Side-chain substitutions in a minibinder against an SCP2 domain-containing protein

The starting design is a 63-residue minibinder whose three helices sit against a mostly helical patch on an SCP2 domain-containing protein. Every structure and every effect on binding described here is computed, not measured.

Target sequence: MTDQQSAAKTLADLDFATVSPEEFARIVKKLSDKEITEIARDEPLRARVIAEIFGRMGRQFRSDMAGSLKALIRWKITGDTEIVYETDLDHGDIKVTEGRTNADPRTTLVMNDAAFLKLTSGNGNPVTMFMTRKLKVAGDVGFAAGLTRYFDIPKA

Starting design: NEEEDEEFVSEFSEEAIIALMAQIRERMEELSKSDDPADKKELRFLERQYRLFARRLRKLRSQ

In silico complex, binder last:
């Protein structure tokens, strides 16, 4: 098996309900951007992994840090096809929606598959990714740069 | 390069620059606690970005 096929099988077999954030971070840390991009050409796998990561994001939401927060975040993941999610943060609650709503987001985050996987696994910092243009931001850039305060994501 | 960096920072309002500088500073403080070479490299990069934004902020306030 090539390293790319082995990495794809690892991600395909991963149980996102039970994998620790630390183990997920270690798995992603071993992947180059090129390897992630090639794995993401498998659209069914790509879509499932992204959906699972958004499910985890809801569980990692720090409702204690967000009691006064009301913000809609639109996520655009640009790979072979654009996948859109919205996370609606409302006074300590989070609602994850696949697809775009008609609401106006406080911020829109644009990134490729590799940047998404690195950001959400703790292998990338949003401030640094913004400064290196791996994360593009429309709207409230200061809010977007501070997003890690609202999610309990371990450091890789 | 310096021209691309100056064009990038010129896109932001004073309020956005202040918010970004606060977030950069917070990340820099986090990185300063690490001996990892990759973290030291990131810290040096962010120090440069902070200075760029600080310079831009002074320029906006002097207009």
């Amino acid at each position: 098996m090539t390293d790319q096929q082995s990495a794809a099988k690892t991600l395909a077999d991963l149980d996102f309900a039970t994998v620790s954030p630390e183990e997920f971070a270690r798995i992603v840390k071993k992947l180059s951007d090129k390897e992630i991009t090639e794995i993401a050409r498998d659209e069914p796998l790509r879509a499932r992994v992204i959906a699972e990561i958004f499910g985890r994001m809801g569980r990692q939401f720090r409702s204690d840090m967000a009691g006064s927060l009301k913000a809609l975040i639109r996520w655009k993941i640009t790979g072979d096809t654009e996948i859109v999610y919205e996370t609606d943060l409302d006074h300590g609650d989070i609602k994850v929606t696949e697809g775009r709503t008609n609401a106006d987001p406080r911020t829109t985050l644009v990134m490729n598959d590799a940047a998404f996987l690195k950001l959400t696994s703790g292998n990338g910092n949003p401030v640094t990714m913004f400064m290196t243009r791996k994360l593009k931001v429309a709207g409230d850039v200061g809010f977007a740069a501070g997003l890690t305060r609202y999610f309990d994501i371990p450091k890789a | 390069n310096e021209e691309e960096d100056e064009e990038f920072v010129s896109e932001f309002s004073e309020e956005a620059i202040i918010a970004l500088m606060a977030q950069i500073r917070e990340r820099m403080e986090e990185l300063s606690k690490s001996d990892d070479p990759a973290d030291k490299k990131e810290l040096r990069f962010l120090e440069r970005q902070y200075r760029l934004f600080a310079r831009r902020l002074r320029k906006l306030r002097s207009q």

On the binder's first helix, Phe8 rests against target Phe130 and Arg133. Phe12 in the following loop and Leu20 in the second helix both meet target Phe130 and Val141. Further along that helix, Gln23 lies over target Ala145 and Gly146, Ile24 touches target Val127 and Met131, and Arg27 reaches target Asn125.

From the third helix, Phe45, Gln49 and Phe53 gather around target Met131, with Phe45 also covering target Thr128 and Thr132. Binder Glu42 hydrogen bonds to target Thr128, and binder Asp39 forms a salt bridge with target Lys155.

The first mutant carries Leu20→Val, and its predicted affinity is essentially unaltered. The shorter side chain keeps target Phe130 but no longer reaches Val141, while salt bridges rearrange elsewhere. A slightly smaller hydrophobic residue seems tolerable here, but brings no advantage, so the starting design stays.

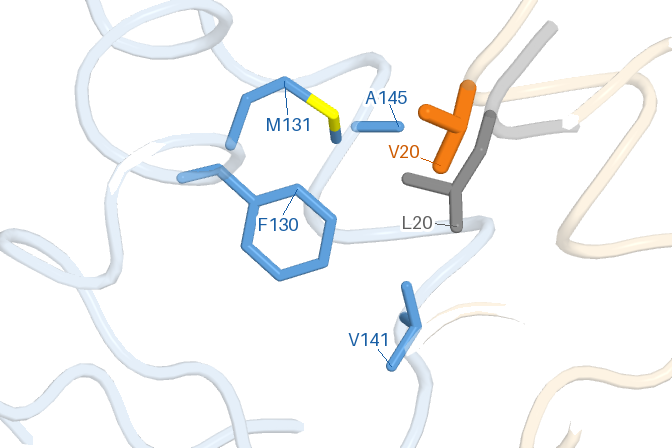
Leu20→Val beside target Phe130, Met131 and Val141, with the old side chain in gray, the new one in orange and target residues in blue. Dashes in these pictures mark polar contacts in a single prediction; the discussion ignores those that don't recur across predictions.

Ile24→His, in the second helix, is predicted to strongly disfavor binding. Histidine touches the same target residues, Val127 and Met131, so the contacts alone do not explain the drop. A likely cause is the placement of a rigid, polar ring against two nonpolar side chains.

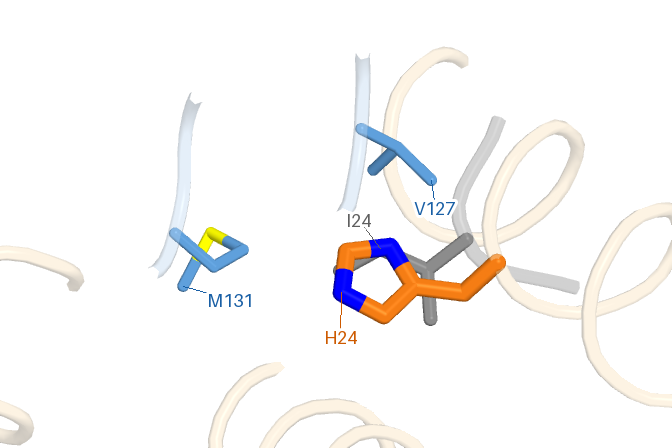
Ile24→His beside target Val127 and Met131.

In the model, Arg27→Phe/Phe45→Trp appears to leave the binder far worse at binding. The mutant cannot be placed reliably on the target, so its new contacts are unknown. Losing the arginine beside target Asn125 could be responsible, as could crowding target Thr128, Met131 and Thr132 with a larger ring.

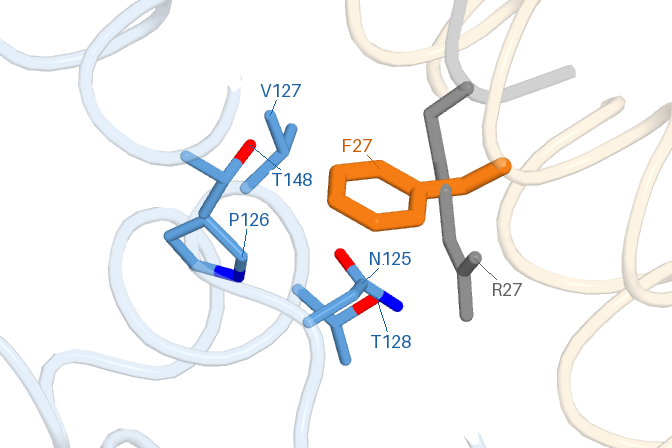
Arg27→Phe near target Asn125, Val127 and Thr128.

Next comes Phe8→Ile, which is predicted to underperform the starting design. Isoleucine stays against target Arg133 but loses Phe130, and binder Ile24 slips off target Met131. The phenyl ring probably supplies reach and a flat surface that a short, branched side chain lacks.

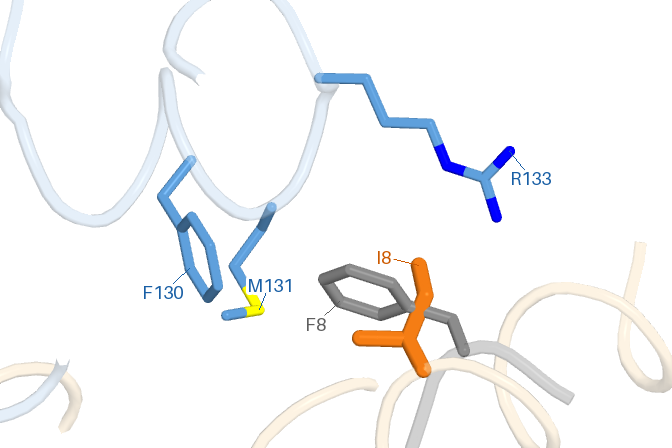
Phe8→Ile beside target Phe130, Met131 and Arg133.

Ile24→Met, compared with the starting design, is predicted to enhance affinity. Methionine keeps target Met131 and gives up Val127, while binder Leu20 gains target Met131 and binder Gln23 gains target Val127. A flexible, unbranched hydrophobic chain may let its neighbors settle more closely, and methionine also suits a helix well. The salt bridge from binder Asp39 disappears, suggesting that it is dispensable. This mutant becomes the best design so far.

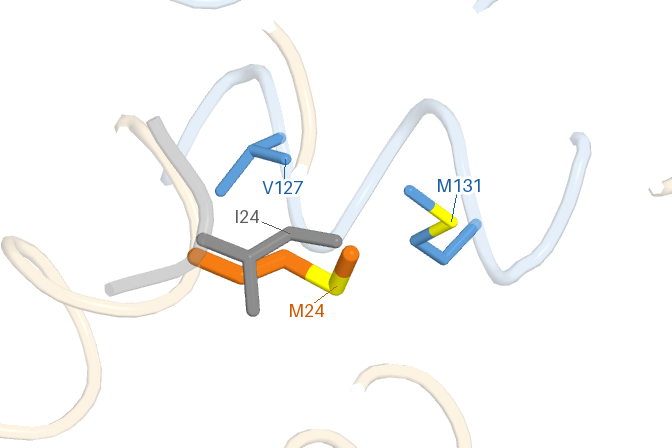
Ile24→Met beside target Val127 and Met131.

On that background, Gln23→Phe leaves predicted binding about as it is. The ring covers target Val127, Ala145 and Gly146, as glutamine does, and adds Arg149. The extra contact brings no clear benefit, and the substitution is not carried forward.

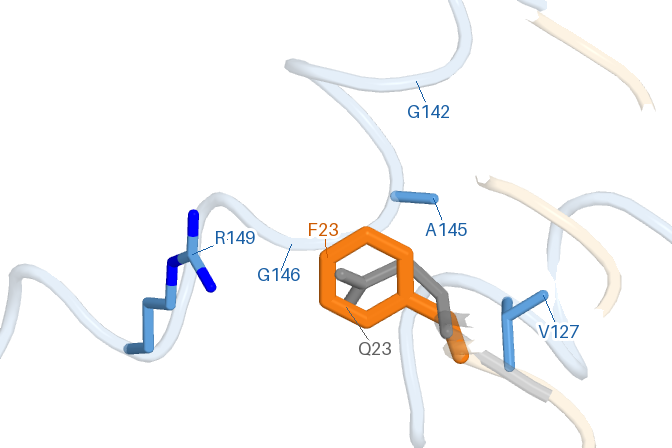
Gln23→Phe beside target Val127, Ala145, Gly146 and Arg149.

For Phe8→Tyr/Gln23→Trp, predicted affinity is severely compromised. In the best design so far, Phe8 touches target Phe130, Met131 and Arg133, whereas tyrosine keeps only Arg133. Tryptophan trades target Gly146 for Pro126 and hydrogen bonds to the backbone of target Ala145. The tyrosine hydroxyl may be unwelcome on the nonpolar patch, or the bulky tryptophan may shift the binder, and the pair does not separate these possibilities.

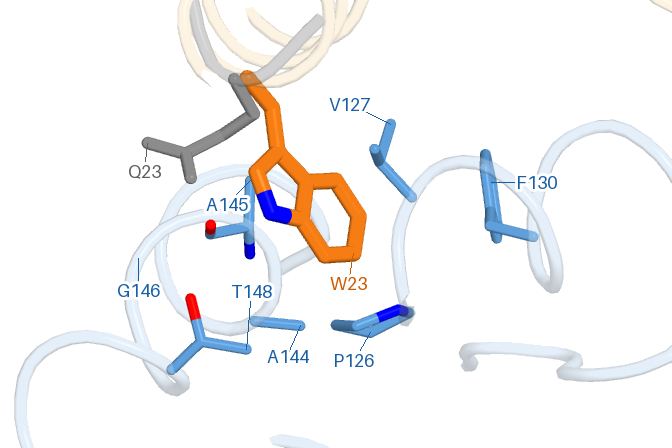
Gln23→Trp beside target Pro126, Val127, Ala145 and Gly146.

Phe12→Val, in the binder's loop, strongly disfavors binding in the model. Phenylalanine reaches target Phe130, while valine makes no lasting contact with the target. Binder Gln23 also loses target Gly146, and binder Leu46 loses target Thr128, which suggests that a long side chain in this loop helps seat the other helices.

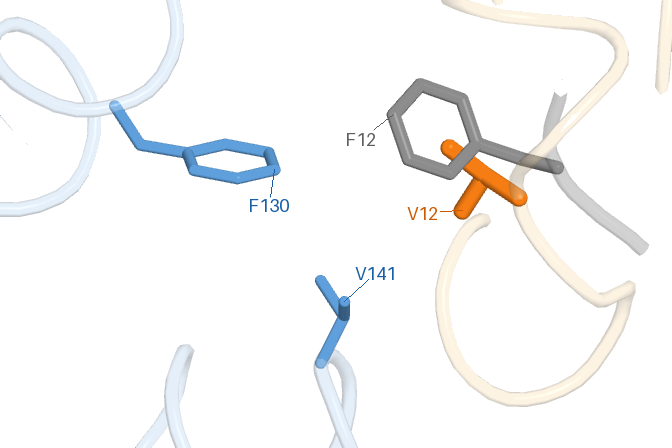
Phe12→Val near target Phe130 and Val141.

Arg27→Asn/Gln49→Leu is predicted to make the binder far worse at engaging the target. The original residues touch target Asn125 and Val127 from position 27 and target Met131 from position 49, but the mutant yields no dependable bound arrangement. Shortening the arginine and removing its charge may matter, although losing the glutamine's polar end could too.

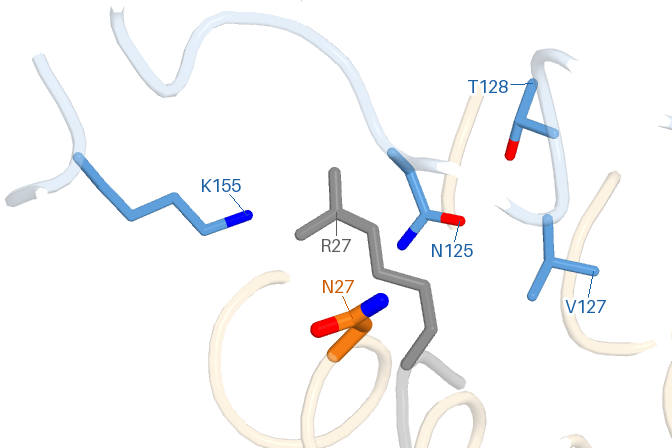
Arg27→Asn near target Asn125, Val127 and Lys155.

With Met24→Arg/Leu46→Val, the binder falls far short of the best design so far in computed binding. Met24 and Leu46 lie against target Met131 and Thr128 respectively, and where their replacements sit is uncertain. Arginine would bring a charge to a hydrophobic spot, and valine is shorter and less suited to a helix than leucine, so either could contribute.

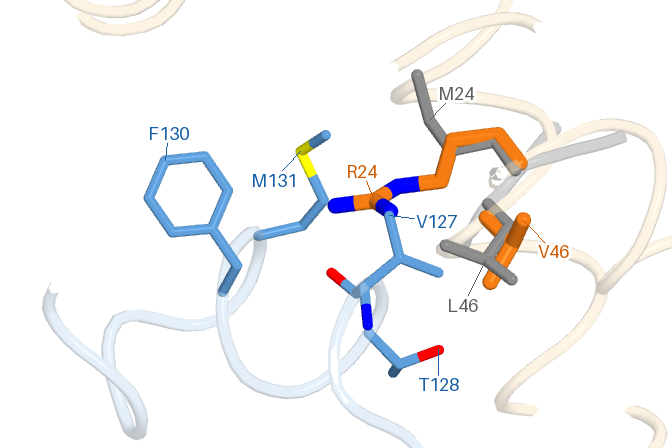
Met24→Arg/Leu46→Val laid onto the earlier design's pose, with target Val127, Thr128, Phe130 and Met131.

Gln23→Phe/Phe53→Ser is predicted to enhance affinity over the best design so far. Phe23 again adds target Arg149 to its contacts with Val127, Ala145 and Gly146. Ser53 gives up the old ring's contact with target Met131, as do binder Leu20 and Met24, while binder Asp5 gains a salt bridge to target Arg133.

Since Gln23→Phe alone is neutral on the same background, the gain appears to need Phe53→Ser, either by itself or together with Phe23. Removing a bulky ring may let the binder settle differently around target Met131. Both substitutions join Met24 in the new best design so far.

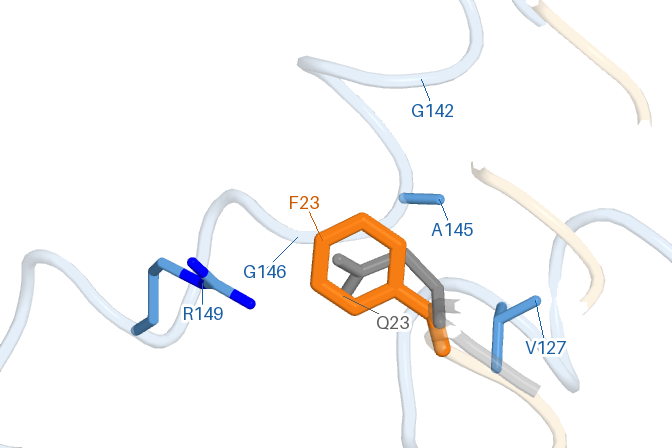
Gln23→Phe with target Val127, Gly142, Ala145, Gly146 and Arg149.

Predicted affinity for Phe8→Asp/Phe23→Ile is heavily compromised. Aspartate holds none of the ring's contacts with target Phe130, Met131 and Arg133, and the salt bridge from binder Asp5 goes as well. Isoleucine keeps target Val127 and Ala145 but loses Gly146 and Arg149. Both sites shed packing, so neither takes all the blame, though a negative charge near target Arg133 seems a poor replacement for an aromatic ring.

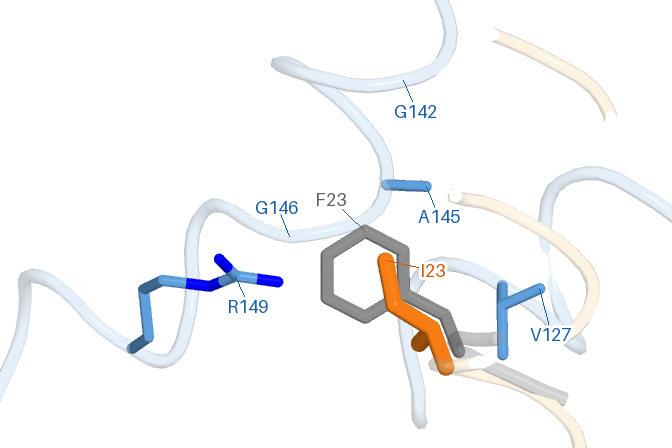
Phe23→Ile beside target Val127, Ala145, Gly146 and Arg149.

Val9→Ile/Phe12→Met has a roughly neutral influence on modelled binding. Val9 only grazes target Met131, while isoleucine rests against it, and Met12 keeps target Phe130 and adds Met131. Methionine seems to have the reach that valine lacks at position 12, although Ile9 could be offsetting a loss. The pair is not kept.

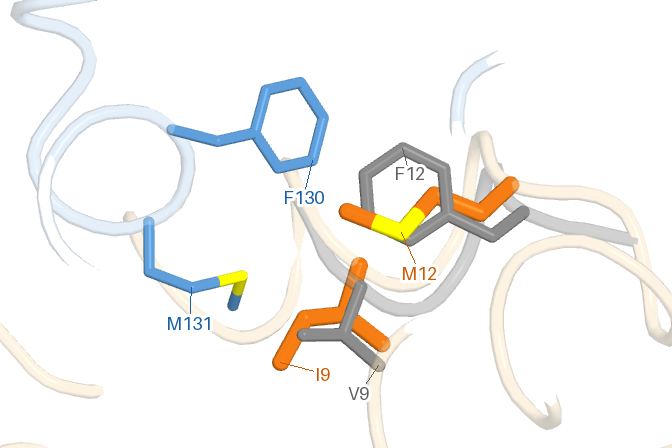
Val9→Ile/Phe12→Met beside target Phe130 and Met131.

In the model, Leu20→Trp appears to leave the binder much worse at binding. Tryptophan retains target Phe130 and Val141, adds Val127, Met131 and Ala145, and hydrogen bonds to the backbone of Val141. These added contacts do not explain the result. As leucine and valine both fit here, the large ring may simply overfill the space.

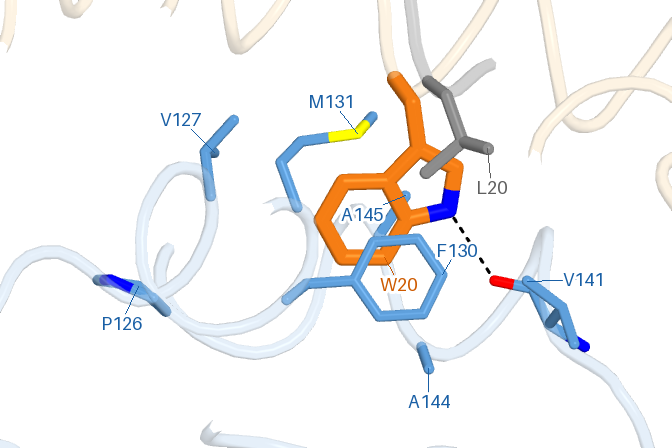
Leu20→Trp among target Val127, Phe130, Met131, Val141 and Ala145.

Phe23→Gln/Met24→Ile restores two starting residues and is predicted to underperform the best design so far. Gln23 loses target Arg149, and position 24 switches from target Val127, which methionine touches in this design, to Met131. Ser53 is still present, so it does not appear to deliver the whole advantage without Phe23, Met24 or both.

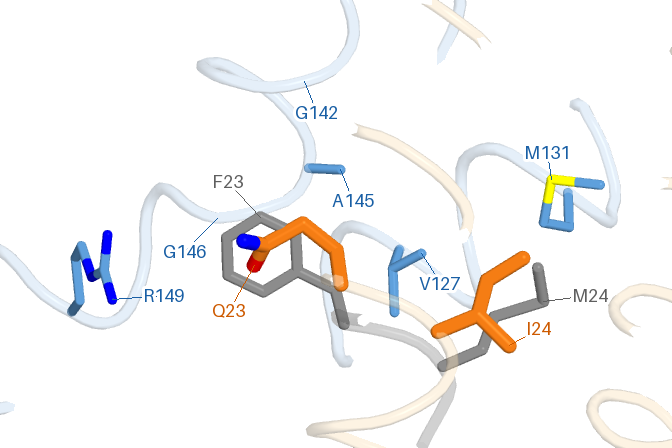
Phe23→Gln/Met24→Ile beside target Val127, Met131, Ala145, Gly146 and Arg149.

Arg27→Lys weakens predicted binding. Lysine keeps the positive charge and the contact with target Asn125, but binder Met24 loses target Val127. Charge alone therefore seems insufficient, and arginine's greater length or flat guanidinium group may help hold this end of the helix in place.

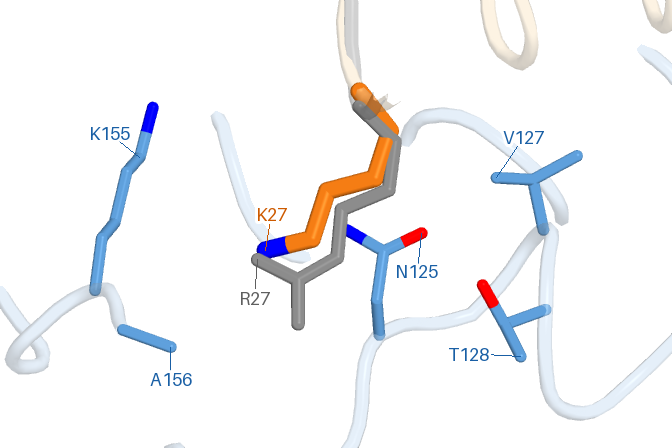
Arg27→Lys near target Asn125, Val127 and Lys155.

The best design overall is Gln23→Phe/Ile24→Met/Phe53→Ser. It is predicted to bind better than the starting design, and its interface is modelled with confidence.

Final design: NEEEDEEFVSEFSEEAIIALMAFMRERMEELSKSDDPADKKELRFLERQYRLSARRLRKLRSQ

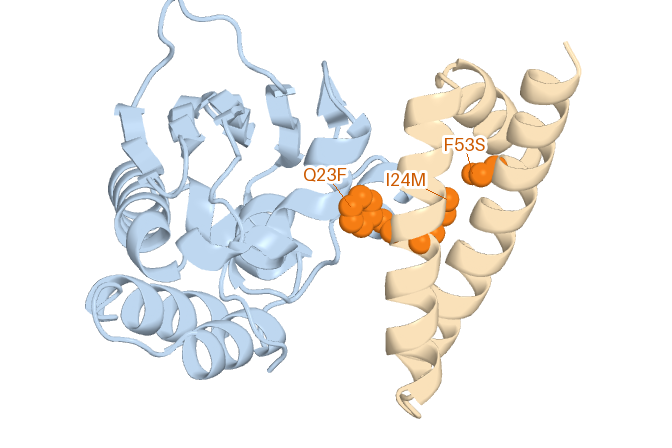
The final complex, with the target in pale blue, the binder in pale orange and the side chains of Gln23→Phe/Ile24→Met/Phe53→Ser as orange spheres.

The predictions favor a binder that covers target Val127, Phe130, Met131 and Val141 with hydrophobic side chains of suitable size. On the binder, that means phenylalanine at position 8, a long nonpolar residue at 12, a modest aliphatic one at 20 and methionine at 24. Phenylalanine at 23, lying over target Ala145 and Gly146, is favored when paired with serine at 53, and arginine is preferred at 27. Binder Glu42, Phe45, Leu46 and Gln49 complete the interface around target Thr128 and Met131, though none is tested alone.

The predictions argue against short side chains at binder positions 8 and 12, polar or charged ones at 24 and probably at 8, tryptophan at 20, and even lysine at 27. On this surface they reward a comfortable fit more than additional contacts.